Minibinder design against a Pseudomonadota helix-turn-helix protein

Target sequence: MLLHPAQCRAARGLLCWTQDKLASASGVSRSTIKDFERHRHELHRSSEALLIAAFAQSGVELLFDDKLTRGMGVCMRTCSLGG

Starting binder sequence: GEFMVFKVYDEDDKKFAIIFIEDGLVLVIGKKKDNEYRFYQEFKYSPDSLEKAVKILEKEFGVKIKKIEKELEVVEQ

Folding the sequences together gives this model.
């Protein structure tokens, strides 16, 4: 699955997270996140999975095309429990 | 680098879009159904980036924007 740099930036923005906060939540280094978001490097699959999991655990789902080859958007999960 | 987030509201006070500005890049995202942000466009930051983002969103979504609120500004060194 290919996480898009803009998708990562959008997901962080929905959570109001800095790159440093995402690094803490995911275990992926801040420099790796920074370079990825600037289109300098592709992510290793393990780093990609960690970022996706951190976003999902915090209520942001990443959306991909039907073939799961490209990031297509982000979704904030609505929680009505505390209402 | 700086990280700024702006929430964008239509005439019915519905938040339907967000503008992110970070490290000289502007990312505009918008939702057409529920909480799915599937529209997005990037461009280089300039002093009129918010005006440009407004025009993009009003054209794409067929709405008038009532309010843009700065939600976050973070400076990282």

The target was a helix-turn-helix protein from Pseudomonadota, or possibly one domain of it. The site combined a helical surface (Ala6, Arg9, Ala10, Arg12, Gly13 and Leu14), the following loop (Cys16 to Thr18) and a strand region around Leu63 and Val74. The 77-residue binder covered the helix mainly with strands 2 to 4, reached the loop with strands 1 and 5, and met the strand region with strand 4 and the loop before it.

All structures and effects on binding were computed, not measured. Each variant was made from the best design so far, called the parent, and compared with it; edits were carried forward only where stated.

Given E76L, the variant was expected to bind about as well as the parent. On binder strand 5, Glu76 had rested against target Thr18, hydrogen bonded to it and formed a salt bridge with target Arg30. Leucine made no steady contact, which suggested that these polar interactions near the binder's end contributed little overall.

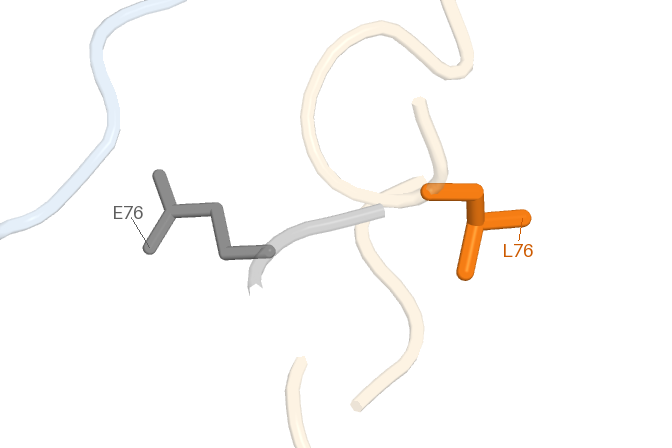
E76L with the old binder laid onto the new pose, the old side chain gray and the new one orange; target residues, blue in close-ups, are too distant to appear here. Throughout, dashed lines are the polar contacts of just the one model drawn; the text counts only contacts that most of the models share.

Introduced into strand 5, E71K gave a predicted affinity that was essentially conserved. Binder Glu71 had only grazed target Cys16, and lysine found no lasting partner. The neighboring binder Leu72 also lost its packing against Cys16, at no evident cost.

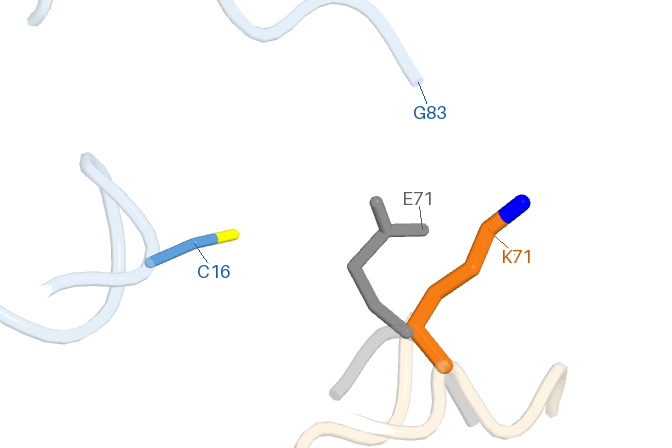
E71K, shown with target Cys16 and Gly83.

The prediction for F20H with R38W was weaker binding. Binder Phe20 on strand 2 had covered target Ala10 and Gly13, while binder Arg38 on strand 4 had leaned on target Leu63. The variant could not be placed reliably on the target. A polar histidine may have suited the nonpolar patch poorly, or tryptophan may have been too bulky, but the effects could not be separated.

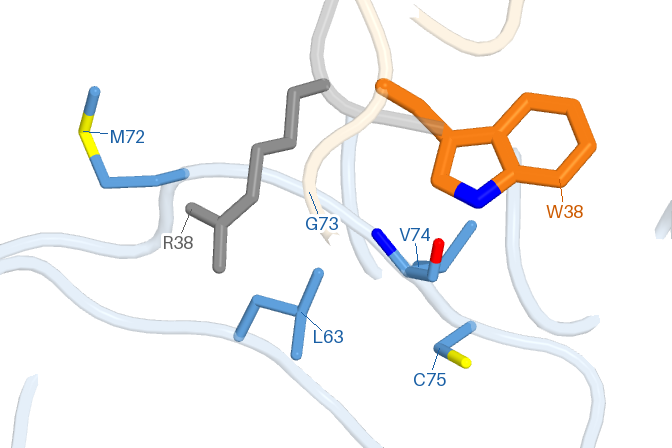
R38W with the variant laid onto the earlier design's pose, beside target Leu63 and Met72 to Cys75.

With F20I and E36V, the variant was expected to surpass the parent. Binder Ile20 stayed against target Gly13 but gave up Ala10. In the loop before strand 4, binder Val36 kept the glutamate's contacts with target Leu63 and Cys75 and added Gly73. Packing of binder Asn35 on target Met76 and of binder Arg38 on Leu63 lapsed. Valine plausibly suited this nonpolar surface better than a charge did, although neither edit was tested alone. Both were carried forward.

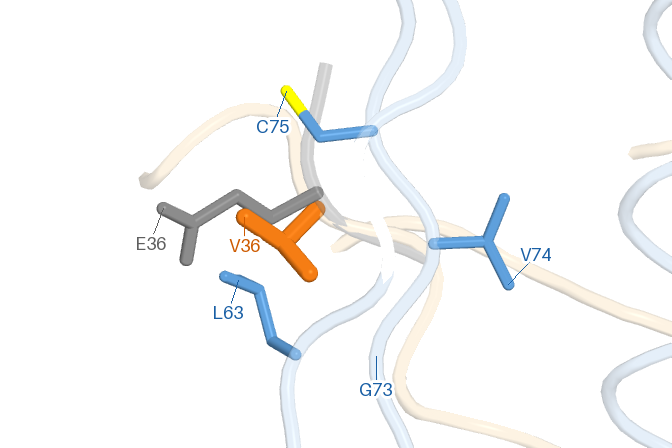
E36V, shown with target Leu63, Gly73, Val74 and Cys75.

Introduced together into strand 1, F3K and V5R lowered the predicted affinity. Binder Phe3 had lain across target Cys16, Trp17 and Thr18; lysine hydrogen bonded to the Trp17 backbone but sat near the like charge of target Arg12. Binder Arg5 bonded to the backbone of target Gly13, which valine had only brushed. Binder Ile18, Leu72 and Val74 all lost their packing. The new hydrogen bonds apparently could not repay the charge repulsion and lost nonpolar contact.

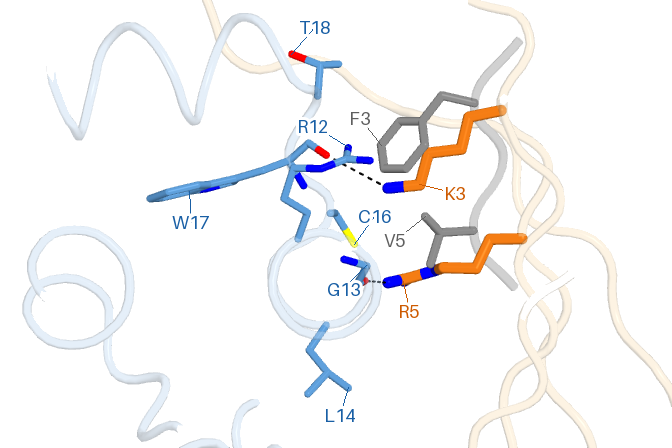
F3K and V5R, shown with target Arg12, Gly13 and Cys16 to Thr18.

The computation indicated that I29L weakened binding. On strand 3, binder Ile29 had touched both target Ala10 and Leu14, whereas leucine reached only Ala10. Binder Tyr40, Leu72 and Val74 also came away from target Ala10, Cys16 and Thr18, respectively. Moving the side chain's branch point may have changed how the sheet sat on the helix.

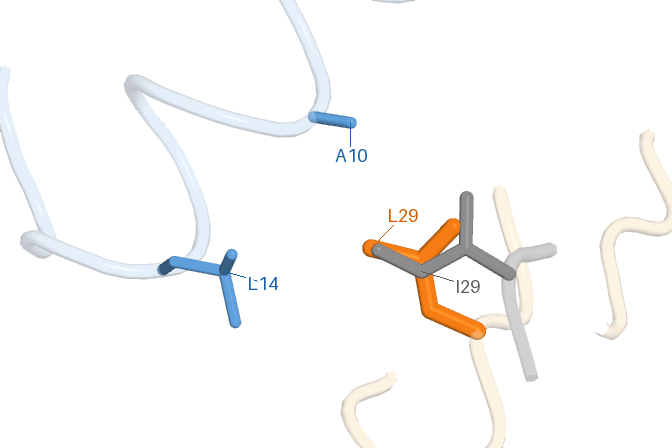
I29L, shown with target Ala10 and Leu14.

Given N35I, the variant was expected to fall far short of the parent. Binder Asn35, in the loop before strand 4, had made only glancing contact with target Cys75 and Met76, and the variant had no dependable bound structure. The contacts did not explain so large a loss. One possibility was that the loop needed a backbone shape that asparagine adopts more readily.

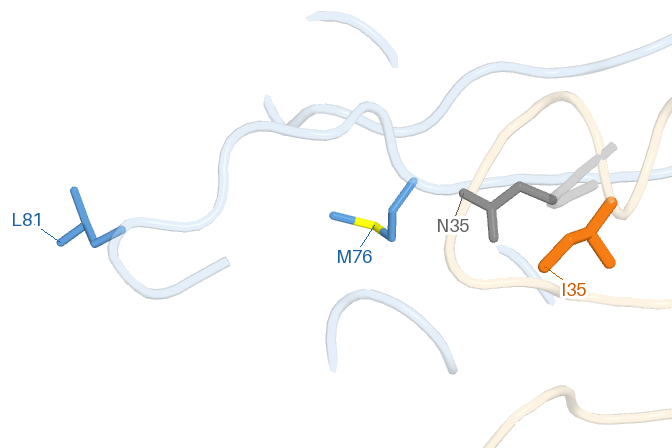
N35I, shown with target Met76 and Leu81.

Placed in strand 4, R38T left the modelled affinity about the same. Binder Arg38 had skimmed target Leu63 and Met72, and threonine skimmed only Met72, so the long charged side chain seemed dispensable. Binder Asn35 gained a backbone hydrogen bond with target Met76 without a clear benefit.

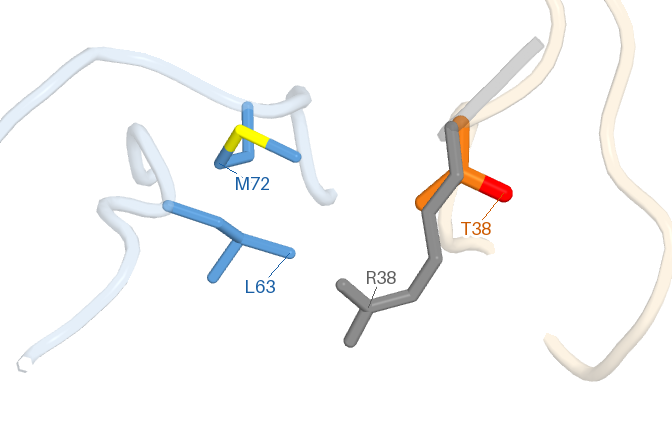
R38T, shown with target Leu63 and Met72.

Together, V5T and E76L were predicted to weaken binding. Binder Val5 had lightly touched target Gly13 and Cys16, and binder Glu76 had engaged target Thr18 and Arg30. Neither replacement held a steady contact, and binder Val36 lost target Cys75. Since E76L alone had been neutral in the earlier parent, the likelier cause was threonine's hydroxyl facing a nonpolar patch.

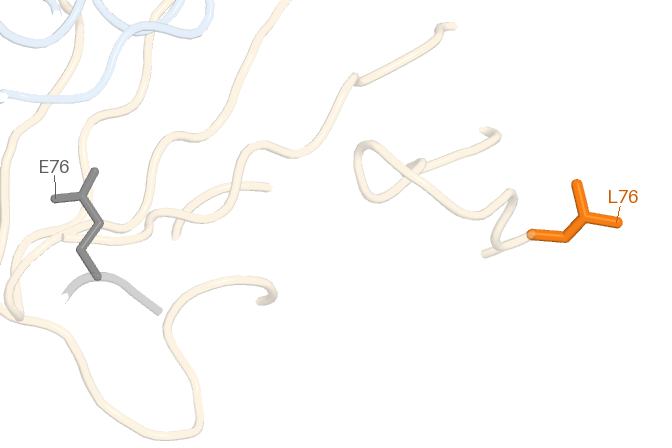
E76L with the old binder laid onto the new pose and no target residue near enough to draw.

With I18V, the variant was expected to roughly equal the parent. Binder Ile18 on strand 2 had packed against target Leu14, which the shorter valine scarcely reached, and binder Tyr40 lost contact with target Ala10. The extra methyl group of isoleucine appeared to matter little here.

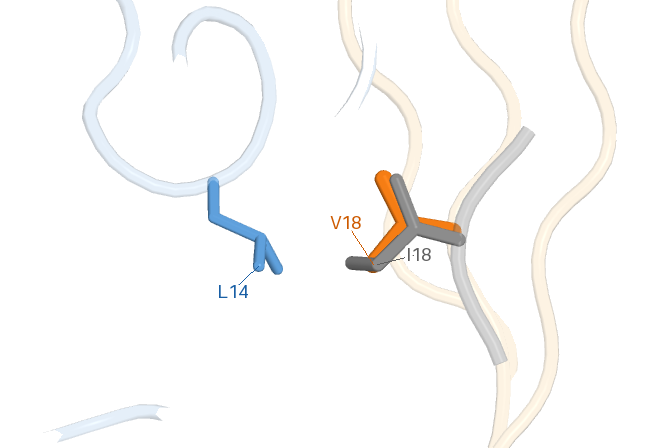
I18V, shown with target Leu14.

Introduced into strand 5, L72F improved the predicted affinity. Both side chains sat against target Cys16, but with phenylalanine present, binder Val5 also settled onto that residue, while binder Val74 left target Thr18. The broad ring may have helped enclose the cysteine in a more complete hydrophobic cluster. This variant became the parent.

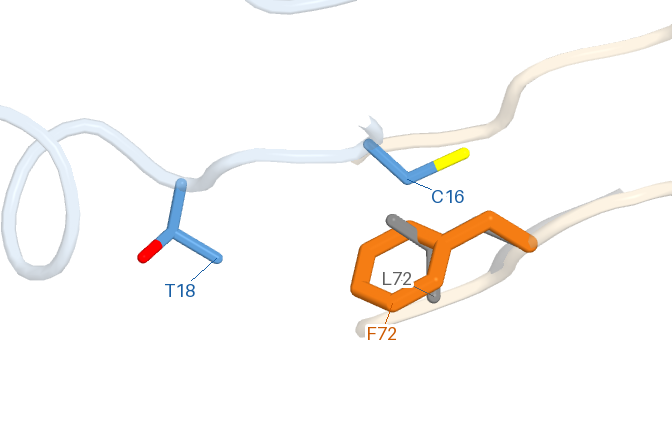
L72F, shown with target Cys16 and Thr18.

The prediction was that R38Y left binding largely unchanged. Tyrosine packed against target Cys75, replacing the arginine's faint contacts with target Leu63 and Met72. Backbone pairing shifted: binder Tyr37 bonded to target Met76 instead of Val74, and binder Asn35 to target Thr78. Binder Val36 lost target Gly73, and binder Glu76 moved away from the like charge of target Asp20. Gains and losses seemed to cancel.

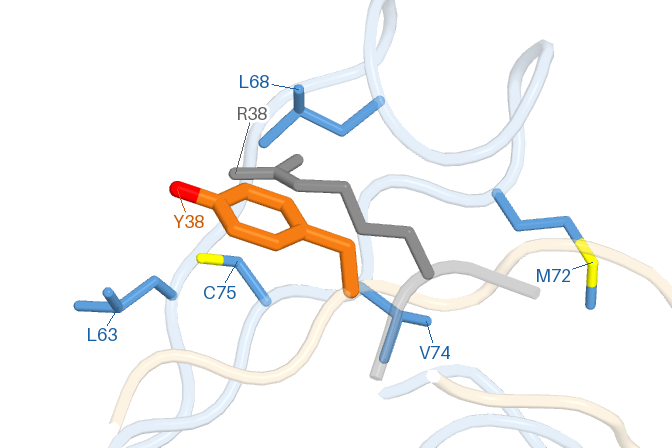
R38Y, shown with target Leu63, Leu68, Met72, Val74 and Cys75.

Given D34N, the variant was expected to be on a par with the parent. Binder Asp34, a loop residue, had hardly reached target Ser80, and asparagine had no stable contact. Binder Asn35 gained hydrogen bonding and packing with target Met76, perhaps offset by binder Val36 leaving target Gly73 and binder Glu76 losing its salt bridge to target Arg30.

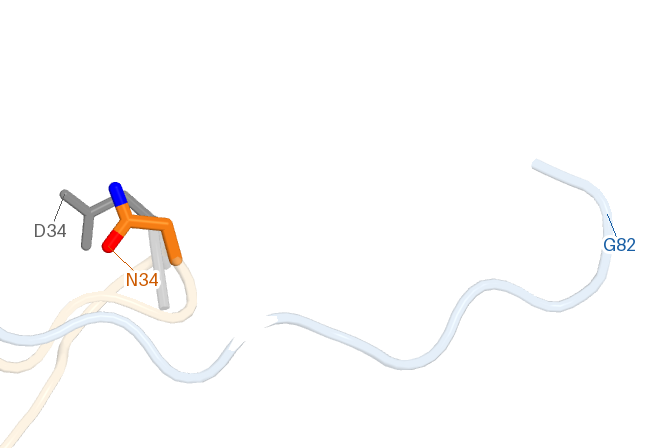
D34N, shown with target Gly82.

In strand 1, F3V compromised the computed affinity. The ring of binder Phe3 had rested on target Trp17 and Thr18, and valine held onto neither. Hydrophobic character alone was apparently not enough; the position seemed to need a large nonpolar side chain to span the gap to the target's loop.

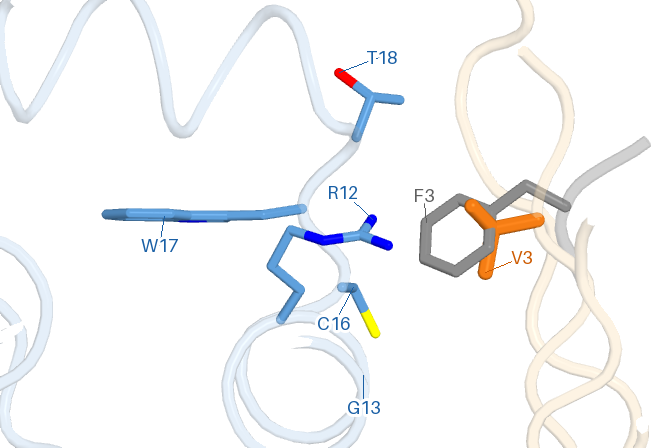
F3V, shown with target Arg12, Gly13 and Cys16 to Thr18.

The computation indicated that L25I strengthened binding. This residue on binder strand 3 only grazed target Arg9 before and after, so the contacts did not account for the gain. The preference of beta-branched side chains for strands was one possible reason. The edit was carried forward.

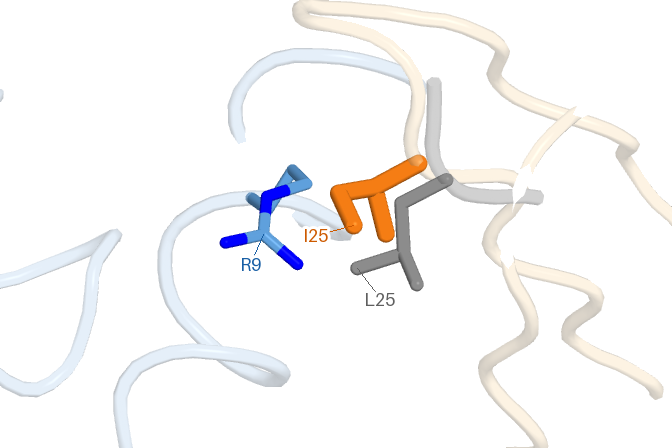
L25I, shown with target Arg9.

With L27V, the variant was expected to bind less well than the parent. Binder Leu27 on strand 3 had pressed against target Arg9 and Ala10. Valine made no steady contact, and the salt bridge from binder Glu42 to Arg9 also disappeared. Leucine's length probably let it reach the helix and may have helped hold the arginine in place.

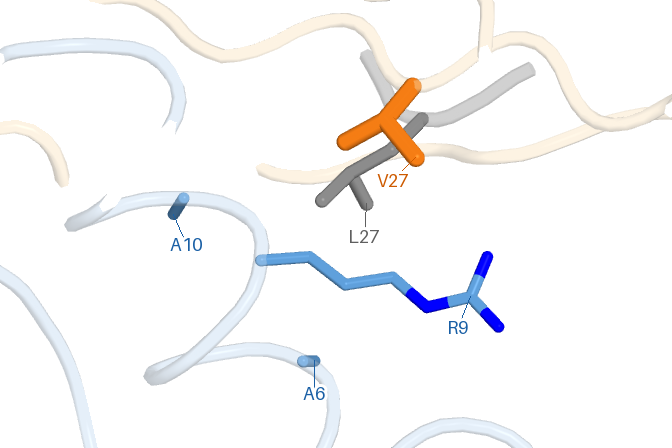
L27V, shown with target Ala6, Arg9 and Ala10.

Introduced together, I20L and F72L gave a much lower predicted affinity. Binder Ile20 had covered target Ala10 and Gly13 in this parent, whereas leucine lay against Arg9. Binder Leu72 still touched target Cys16, but binder Val5 lost both Gly13 and Cys16. Undoing L72F probably explained part of the drop; uncovering the helix's small residues may have added to it, though I20L was not tested alone.

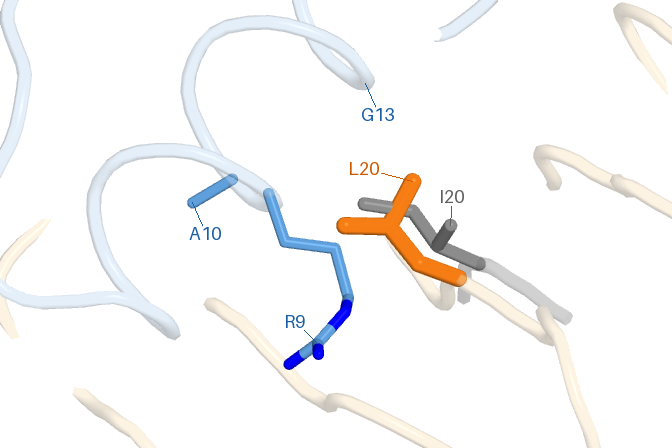
I20L, shown with target Arg9, Ala10 and Gly13.

The prediction for V5I with N35M was far weaker binding. Binder Ile5 kept valine's contacts with target Gly13 and Cys16. Binder Met35 formed a backbone hydrogen bond with target Met76, where asparagine had merely brushed Cys75, and binder Val36 lost target Gly73. These modest shifts did not explain the size of the loss. The earlier N35I result pointed toward removal of the asparagine, without excluding a cost from V5I.

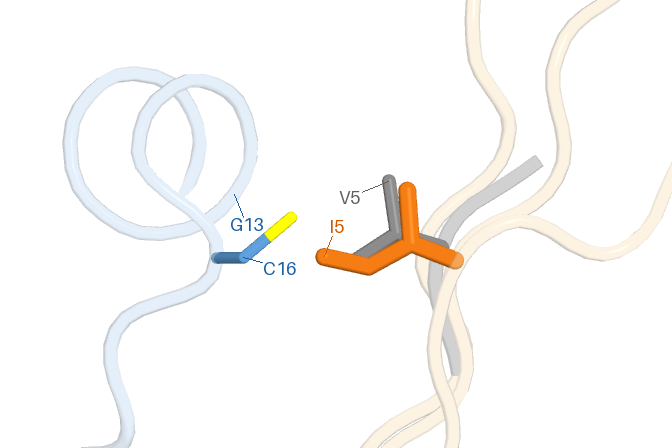
V5I, shown with target Gly13 and Cys16.

Given E22S, the variant was expected to bind better than the parent. Binder Glu22 on strand 2 had formed a salt bridge with target Arg12 but lay close to the negative charge of target Glu37. Ser22 hydrogen bonded to Arg12 and made a backbone hydrogen bond with target Arg9. Binder Asp23 gained packing on target Lys34, while binder Tyr40 and Glu42 gained hydrogen bonds to the target's Val74 backbone and His39, respectively. A small neutral side chain probably relieved the repulsion and allowed a closer fit. The edit was kept.

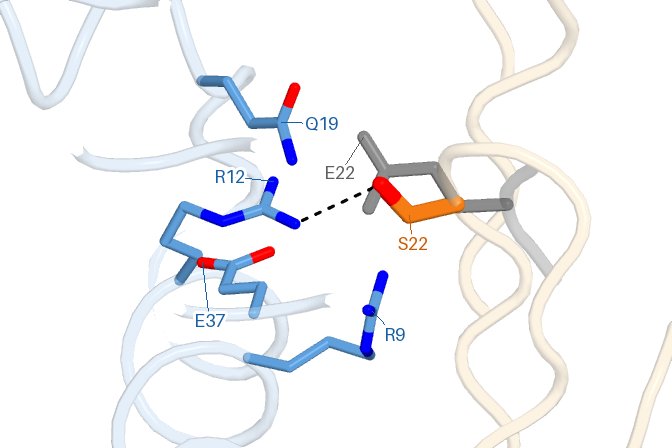
E22S, shown with target Arg9, Arg12, Gln19 and Glu37.

That variant was the best design overall. It carried F20I, E22S, L25I, E36V and L72F, had a confidently modelled interface, and was predicted to bind far better than the starting design.

Final binder sequence: GEFMVFKVYDEDDKKFAIIIISDGIVLVIGKKKDNVYRFYQEFKYSPDSLEKAVKILEKEFGVKIKKIEKEFEVVEQ

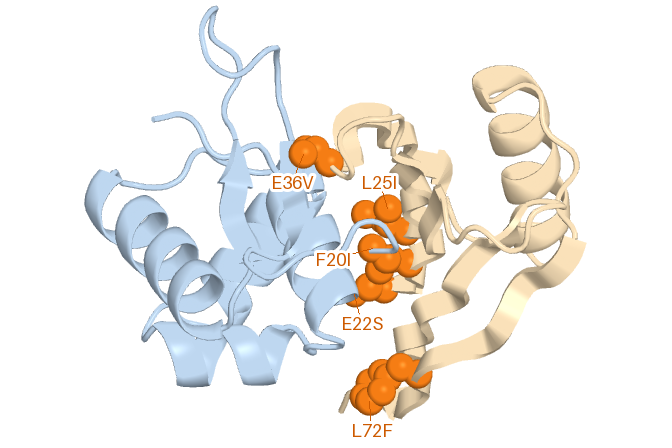
The whole final complex, with the target pale blue, the binder pale orange and the side chains that differ from the start as orange spheres.

The predictions favored a closely fitted nonpolar sheet over the target's helix from Ala6 to Leu14, built from binder Ile20, Ile25, Leu27 and Ile29. Shape mattered as well as hydrophobicity: isoleucine outdid leucine at binder positions 25 and 29, and leucine outdid valine at 27. Against the target's Cys16 to Thr18 loop, they favored phenylalanine at binder positions 3 and 72, with the small nonpolar Val5 alongside.

At the charged edge of the site, the predictions favored a small neutral hydrogen-bonding residue at binder position 22, with binder Asp23 pairing with target Lys34 and Arg38, and binder Glu42 with target Arg9. At the target's strand region, the best design had Asn35, a nonpolar Val36, and Tyr37 and Tyr40 hydrogen bonded to the backbone of target Val74. Binder Asp23, Glu42 and these tyrosines were never varied, so their roles rested on modelled contacts alone.

Binder positions 18, 34, 38, 71 and 76 tolerated the single edits tried. By these predictions, the changes to avoid in the binder were shrinking Phe3 or Leu27 and placing an acid near target Glu37. On less direct evidence, so were charged or polar residues at positions 3, 5 and 20. Hydrophobic replacement of Asn35 also warranted caution, since both such variants were predicted to bind far worse despite that residue's slight contact with the target.